Nanobody variants against a Clostridium phosphate acyltransferase

Target, phosphate acyltransferase from Clostridium: MDLMKSLWEKAKSDKKKIVLAEGEEERNIEGCSKILKNELAHMILIGNKEKINETAKKLNVSIDRAEIIDPQTSEKVSTNTKEFYELRKHKGVTMEKAEQIVKDPIYFATMMVKMKDADGLVSG

Starting nanobody binder, numbered sequentially along the chain: EVQLVESGGGLVQTGDSLRLSCAASGSDLDLYTFAWFRQAPGKQRELVARVTEFGITVYADFAKVRFTISRDTAKQTVYLQMSSLRPEDTAVYYCAVQLLKDEYWGQGTQVTVSS

A model of the two together, with the target as the first chain:
Amino acid sequence: MDLMKSLWEKAKSDKKKIVLAEGEEERNIEGCSKILKNELAHMILIGNKEKINETAKKLNVSIDRAEIIDPQTSEKVSTNTKEFYELRKHKGVTMEKAEQIVKDPIYFATMMVKMKDADGLVSG
Amino acid sequence: EVQLVESGGGLVQTGDSLRLSCAASGSDLDLYTFAWFRQAPGKQRELVARVTEFGITVYADFAKVRFTISRDTAKQTVYLQMSSLRPEDTAVYYCAVQLLKDEYWGQGTQVTVSS
């Protein structure tokens, strides 16, 4: 427990931006609420905003300070698509295929970290 | 034509470790997510773990501590290292590769864990 307390205090002093790739998952929403309550990180949830908010209400937890990004409609889709295309065009990926791929929540979150829009990713 | 061949299954005892392998051939699958699923008798097939082309892993809750997925991109091979095996891990383990709507499956390898 003393080691865990030390890790918690270090996290509070140097908050990171953590993106949760499966932001609609109940466990991730619960974890997000605990992290926000304890001021351990800036939190980004990937998923449908209405579904995430409904689930948080059902669980009776607060995620009001979390950023919610819908990978289907986000303004970041364009820049994530372009970067993914540049990284993979040598394998025959078209811009259209790249867009479909980055709209997948795990790929979207991965691109956010690669573009430095987030410091770390949690999946699962 | 894409083919997936699983190997490494067998009969082991509770507490043992086992390493499954799945080799993919027939197409360039670098962009695909590689995954392991399992199906126990009388149950629905369930995800065990997956790994993306970027090395991002996703695990089912039962697998998070005891199992490790990895891939060798050059060999188009995915592995599942299973530790501390329990009788409830007894199942046919299937390899899959997935990208958007495309998916290919292996025929499965049996893992049986006795007490």

All structures and outcomes here are computed predictions rather than measurements, and may not reflect real binding.

1. Problem: Put plainly, is D28N predicted to help or harm binding? Solution: Neither, really, and the starting design remains the parent sequence. Asp28, in the binder's CDR1, only grazes the target's Lys91, and the neutral Asn28 has no lasting contact with the target. So marginal an interaction apparently costs little to give up.

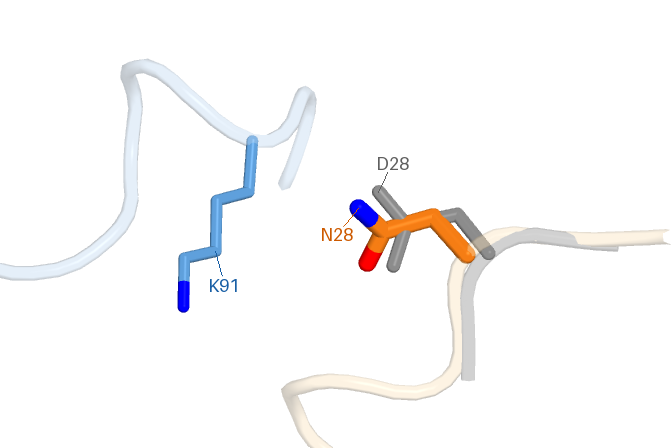
D28N beside Lys91, with the old side chain in gray, the new one in orange and the target in blue. Dashes in these pictures mark polar contacts in a single prediction; the discussion ignores those that don't recur across predictions.

2. Problem: Does L100Y improve complementarity with the target in the model? Solution: No, predicted binding worsens, and the mutation is dropped. Leu100 in CDR3 rests against the target's helical residues Lys97, Gln100 and Ile101. With tyrosine, the binder cannot be placed reliably. A larger, flat ring may fit poorly where the branched leucine sits.

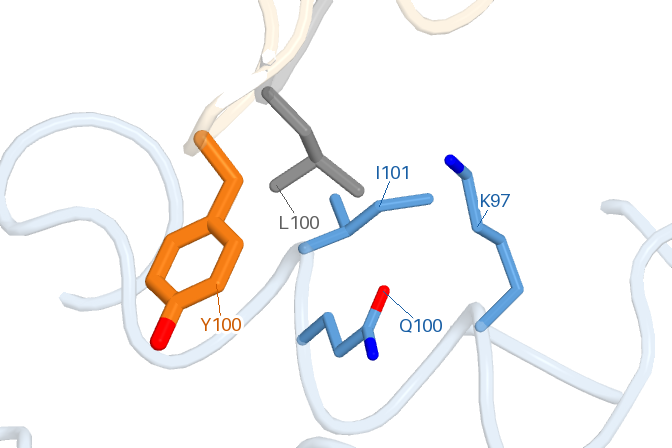
L100Y with target residues Lys97, Gln100 and Ile101.

3. Problem: May I ask whether L31I is bad news for predicted binding? Solution: No, it is very good news, and this variant becomes the parent sequence. Leu31 in CDR1 lies against the target's Arg88 and forms a backbone hydrogen bond to its Tyr107. Ile31 loses that bond but touches Lys91 as well as Arg88. The long stems of arginine and lysine can accommodate a nonpolar neighbor, though this modest exchange hardly explains so large a gain.

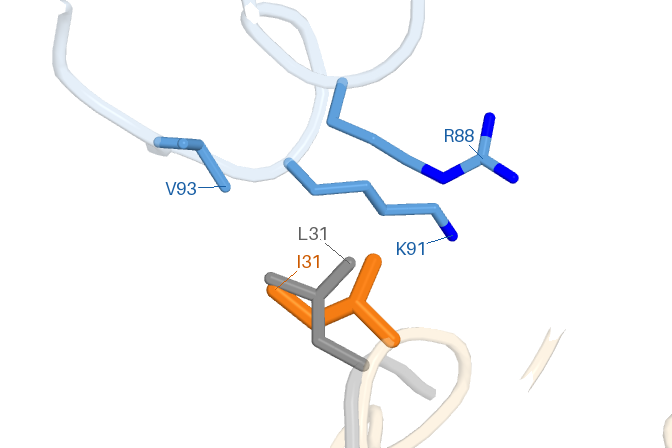
L31I with target residues Arg88, Lys91 and Val93.

4. Problem: Is the F54Y variant predicted to be the better binder? Solution: No, it is predicted to be worse, so Phe54 stays. This CDR2 ring sits among the target's helical residues Phe84, Arg88, Tyr107, Thr110 and Lys114. Tyrosine keeps those neighbors and adds a hydrogen bond to Arg88. Perhaps the bond fails to repay the cost of taking a hydroxyl out of water and into a partly nonpolar site.

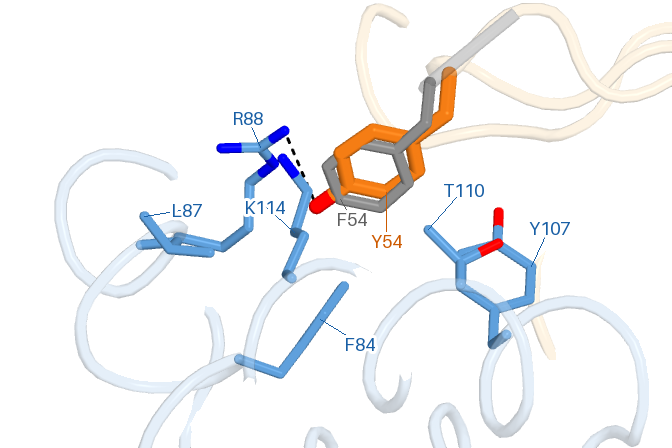
F54Y among target residues Phe84, Leu87, Arg88, Tyr107, Thr110 and Lys114.

5. Problem: In plain terms, should V58L help or harm binding in the model? Solution: Neither, and the parent sequence keeps its valine. Val58 in CDR2 touches the target's Ile106, while the longer leucine also reaches Glu22. A nonpolar side chain probably has little to gain from meeting a charged one.

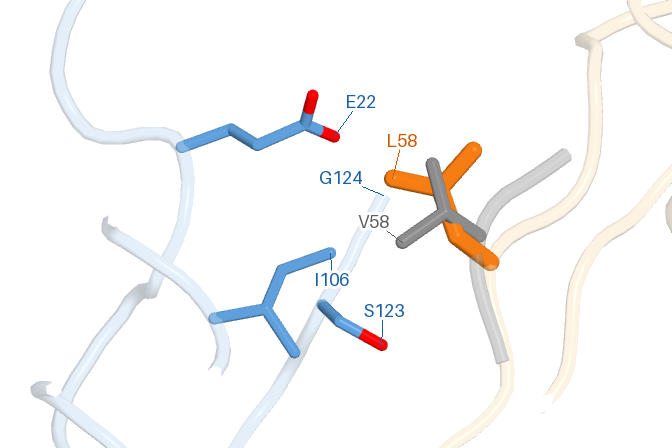
V58L with target residues Glu22, Ile106, Ser123 and Gly124.

6. Problem: Do F54E and L100W together improve the modelled fit? Solution: No, predicted binding worsens greatly, and both are discarded. The model finds no dependable arrangement for the complex. Glutamate puts a charge where the binder's Phe54 met the target's Phe84 and Tyr107, and tryptophan puts a bulky ring where Leu100 met the target's Ile101. Either could be harmful, and the pair does not reveal their shares.

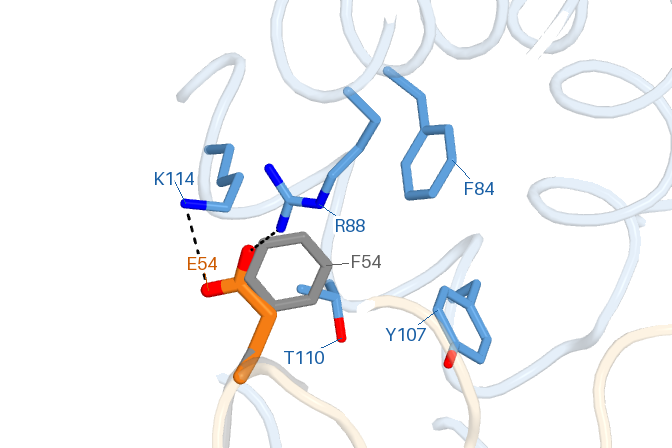
F54E with target residues Phe84, Arg88, Tyr107, Thr110 and Lys114.

7. Problem: If you don't mind my asking, are I56P and L100F bad news for predicted binding? Solution: Yes, very bad news, and neither is kept. In the parent sequence, Ile56 of CDR2 leans on the target's Ile106, and Leu100 on its Lys97, Gln100 and Ile101. The variant's position is uncertain. Proline may distort CDR2, and phenylalanine again brings a ring to position 100, but of the rings tried there only tyrosine is tested alone.

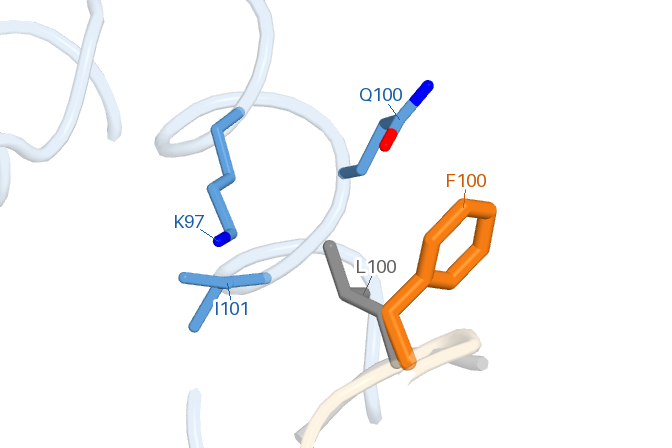
L100F, laid onto the parent sequence's pose, with target residues Lys97, Gln100 and Ile101.

8. Problem: Is the Y32Q variant expected to bind better? Solution: No, it is predicted to be far worse and is set aside. Tyr32 in CDR1 makes no persistent contact with the target, yet with glutamine the model cannot settle on a binding mode. The contacts do not explain this. One possibility is that the ring supports the shape of the binder's own loops.

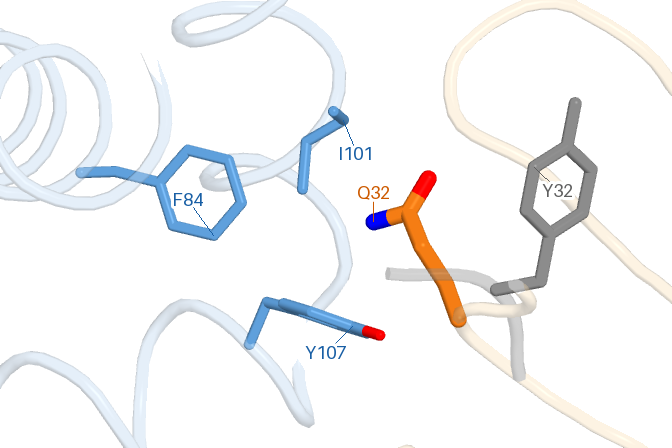
Y32Q with target residues Phe84, Ile101 and Tyr107.

9. Problem: Simply put, does E53L help or harm predicted binding? Solution: It helps, and the variant is the new parent sequence. Glu53 in CDR2 touches the target's Arg88 and Tyr107 and forms a salt bridge with the arginine. Leucine gives up the bridge, keeps both neighbors and adds Phe84. The binder also shifts: its Asp30 switches its salt bridge from Lys91 to Arg88, its Ile31 trades Lys91 for Phe84, and its Thr52 leaves Tyr107. Covering the aromatic patch probably pays, especially as Arg88 finds another acidic partner.

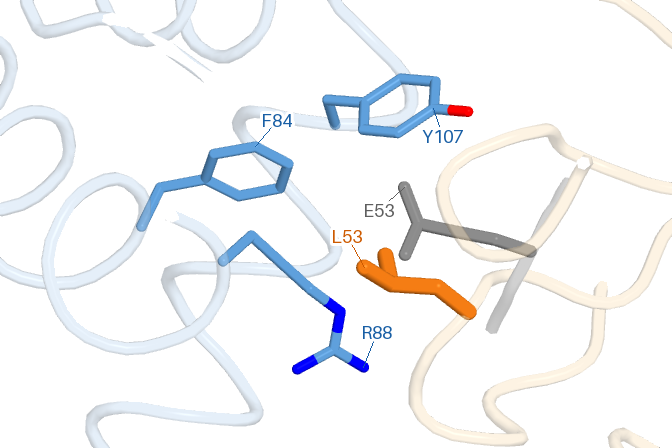
E53L with target residues Phe84, Arg88 and Tyr107.

10. Problem: Do Y32H and T52N improve complementarity in the prediction? Solution: No, expected binding falls sharply, and the parent sequence stands. The binder's Tyr32 now just brushes the target's Tyr107, while Thr52 in CDR2 rests on the target's Thr110. The variant has no trustworthy placement. Both replacements are more polar, and histidine may be too small to stand in for tyrosine, but their effects cannot be separated.

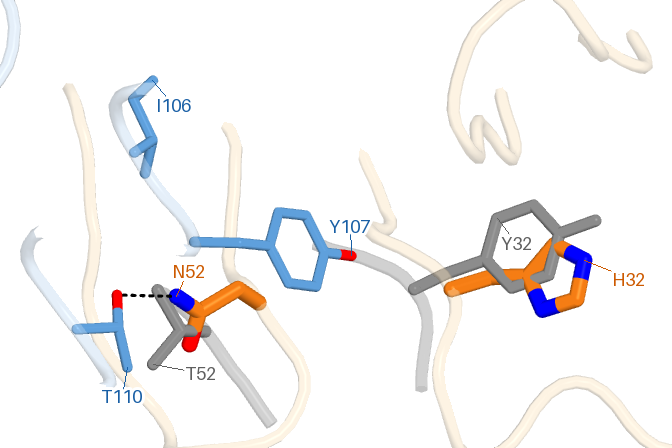
T52N and Y32H with target residues Ile106, Tyr107 and Thr110.

11. Problem: Might I ask whether D28A and T52S are bad news in the model? Solution: Yes, predicted binding is much worse, so both are dropped. In this parent sequence, Asp28 forms a salt bridge with the target's Lys91, which alanine cannot make. Serine lacks the methyl group that may help Thr52 sit against the target's Thr110. The complex is no longer well defined, and either loss could be responsible.

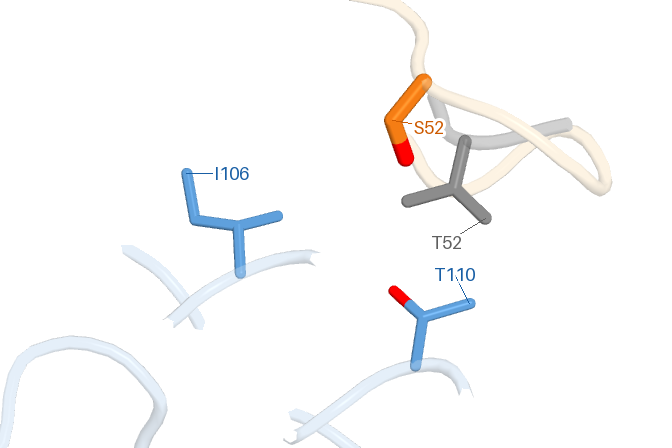
T52S with target residues Ile106 and Thr110.

12. Problem: Is the Y32M variant predicted to bind more strongly? Solution: No, it is predicted to be far weaker, and tyrosine stays. The model cannot position this variant reliably, although the binder's Tyr32 has only a glancing contact with the target's Tyr107. Polar glutamine and nonpolar methionine each fare badly as single mutations, which suggests a structural need for the tyrosine itself.

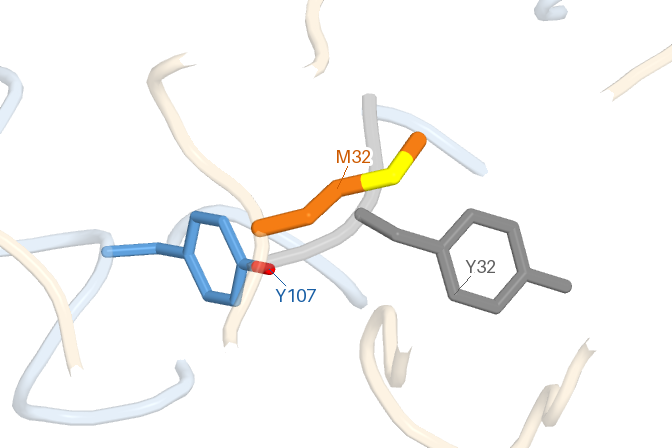
Y32M beside the target's Tyr107.

13. Problem: Plainly, are T52F and Q98K expected to help or harm binding? Solution: They help, and both enter the parent sequence. Where Thr52 touched the target's Thr110, Phe52 lies against Ile106 and the strand residue Leu121, natural partners for a nonpolar ring. In CDR3, Gln98 only skimmed the target's Tyr107, whereas Lys98 makes a backbone hydrogen bond to it, which does not itself require a positive charge. Elsewhere, the binder's Arg50 gains a hydrogen bond to the backbone of Gly124, and its Leu100 meets Asp104. Its Ile31 leaves Val93, its Leu53 leaves Arg88, and its Thr33 loses a hydrogen bond to Tyr107. The credit belongs to the pair.

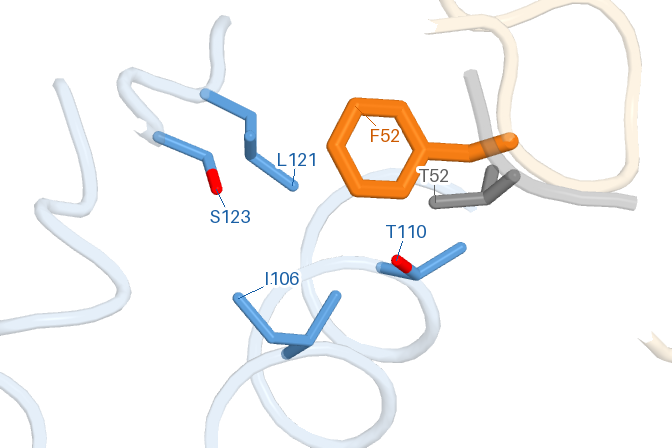
T52F with target residues Ile106, Thr110, Leu121 and Ser123.

14. Problem: Does V58L improve the modelled fit of this newer parent sequence? Solution: No, predicted binding is about the same, and valine is retained. The binder's Val58 now touches the target's Leu121, while leucine touches Ser123 instead. In both settings the extra carbon changes the neighbors without a clear benefit, so the position seems to tolerate either residue.

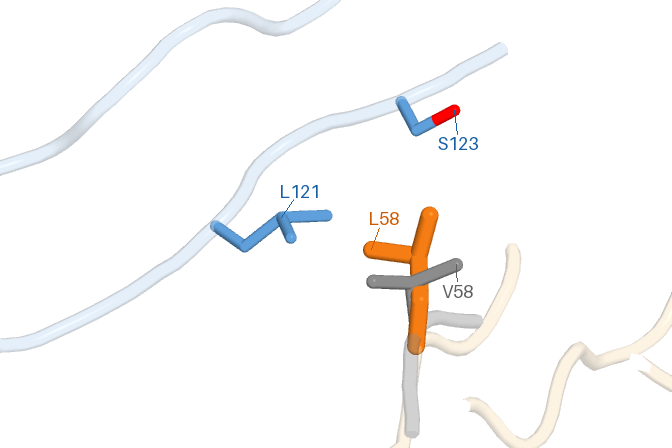
V58L with target residues Leu121 and Ser123.

15. Problem: May I ask whether R50L and L99I are bad news for computed binding? Solution: Yes, very much so, and neither is carried forward. A leucine side chain cannot make the hydrogen bond from Arg50, in CDR2, to the target's Gly124 backbone. Isoleucine branches closer to the main chain than Leu99 and may alter how CDR3 meets the target's Ile101 and Tyr107. With the variant's placement in doubt, neither explanation can be singled out.

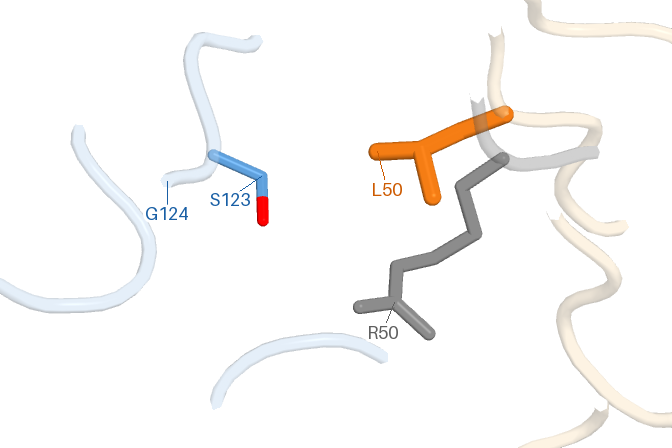
R50L with target residues Ser123 and Gly124.

16. Problem: Is the variant with I31L and L99F predicted to be the better binder? Solution: Yes, it is predicted to be better and becomes the parent sequence. Restoring leucine at position 31 preserves what Ile31 does by this stage: contact with the target's Phe84 and Arg88, and a backbone hydrogen bond to Tyr107. Phe99 likewise keeps Leu99's partners, Ile101 and Tyr107, perhaps covering them more fully. The binder's Leu53 and Leu100 gain contact with Tyr107, and its Phe54 with Phe84, while its Thr33 lets go of Tyr107 and its Asp28 loses the bridge to Lys91. Neither mutation is isolated here, so isoleucine's earlier advantage may or may not depend on its surroundings.

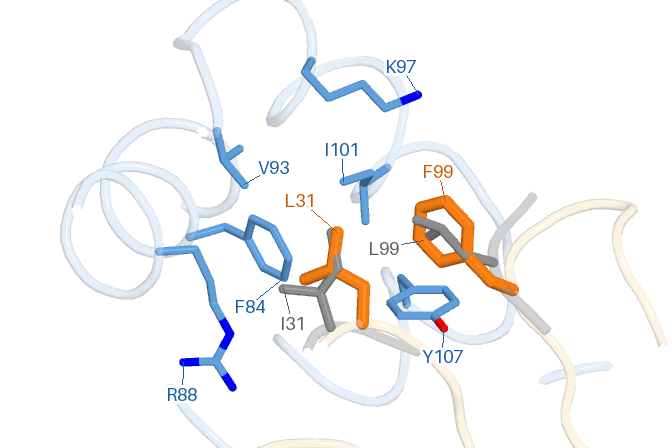
I31L and L99F with target residues Phe84, Arg88, Val93, Lys97, Ile101 and Tyr107.

17. Problem: Do R50E and F54D help or harm predicted binding? Solution: Harm, by a wide margin, and both are rejected. The binder's Phe54 is surrounded by the target's Phe84, Leu87, Thr110, Met111 and Lys114. Aspartate keeps only Lys114 and forms a salt bridge with Arg88. Glu50 hydrogen-bonds to the target's Ser123 in place of Arg50's bond to Gly124. The binder's framework residue Leu47 also loses Gly124, although its Leu100 regains Ile101. The new polar links probably cannot make up for the lost nonpolar contact, but the charge reversal at position 50 may share the blame.

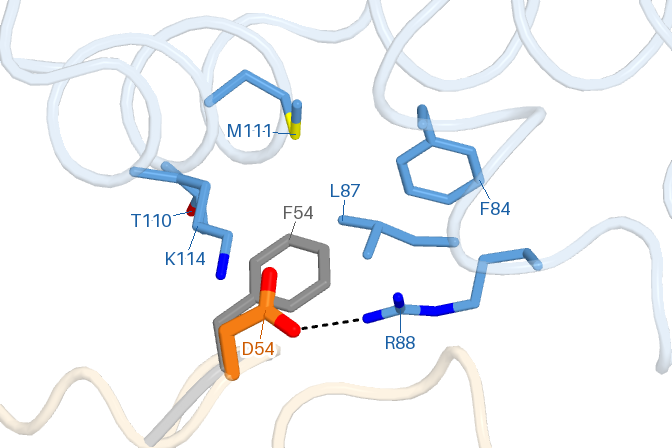
F54D with target residues Phe84, Leu87, Arg88, Thr110, Met111 and Lys114.

18. Problem: Does F99Y improve complementarity in the model? Solution: No, predicted binding is essentially unchanged, and Phe99 stays. Either ring in this CDR3 position lies against the target's Ile101 and Tyr107. The hydroxyl finds no hydrogen-bonding partner on the target and appears simply to be tolerated.

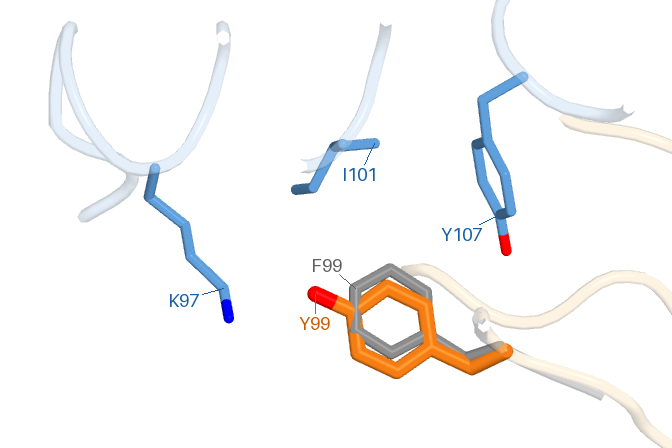
F99Y with target residues Lys97, Ile101 and Tyr107.

The best design overall is variant 16, which is predicted to bind far better than the starting nanobody and has a confidently modelled interface. It carries T52F, E53L, Q98K and L99F, with position 31 back at its original leucine.

Final sequence: EVQLVESGGGLVQTGDSLRLSCAASGSDLDLYTFAWFRQAPGKQRELVARVFLFGITVYADFAKVRFTISRDTAKQTVYLQMSSLRPEDTAVYYCAVKFLKDEYWGQGTQVTVSS

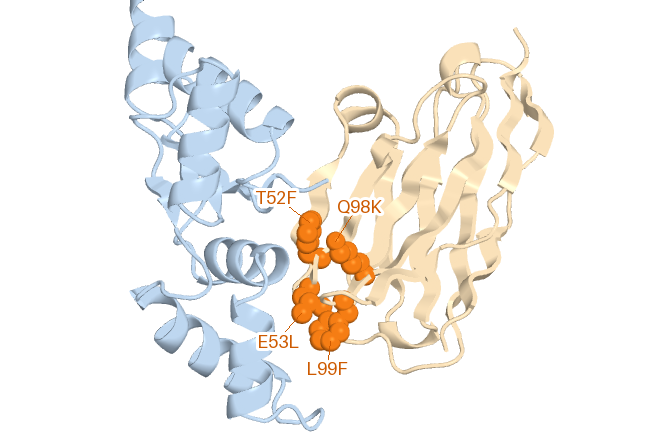
The final complex, with the target in pale blue, the binder in pale orange and the side chains that differ from the start as orange spheres.

Against this target, the predictions favor nonpolar side chains spread over the helical surface around its Phe84 and Tyr107. In CDR2, they favor phenylalanine at 54 among the target's Phe84, Leu87, Thr110, Met111 and Lys114, and leucine over glutamate at 53. Phe52, introduced together with Lys98, extends the cover to the target's Ile106 and Leu121, while position 58 accepts valine or leucine. In CDR3, either phenylalanine or tyrosine suits position 99 against the target's Ile101 and Tyr107, and leucine fares best of the residues tried at 100. In CDR1, position 31 takes a branched nonpolar residue beside the target's Arg88.

The favored design also has backbone hydrogen bonds from Leu31 and Lys98 to the target's Tyr107, a salt bridge from Asp30 to its Lys91, and a hydrogen bond from Arg50 to its Gly124 backbone. The predictions argue against replacing the binder's Tyr32, little as it touches the target, and against tyrosine at 54 or 100. Acids at 54, other rings at 100, proline at 56, serine or asparagine at 52, and replacements for Arg50 also look unpromising, though each is tested only alongside another mutation.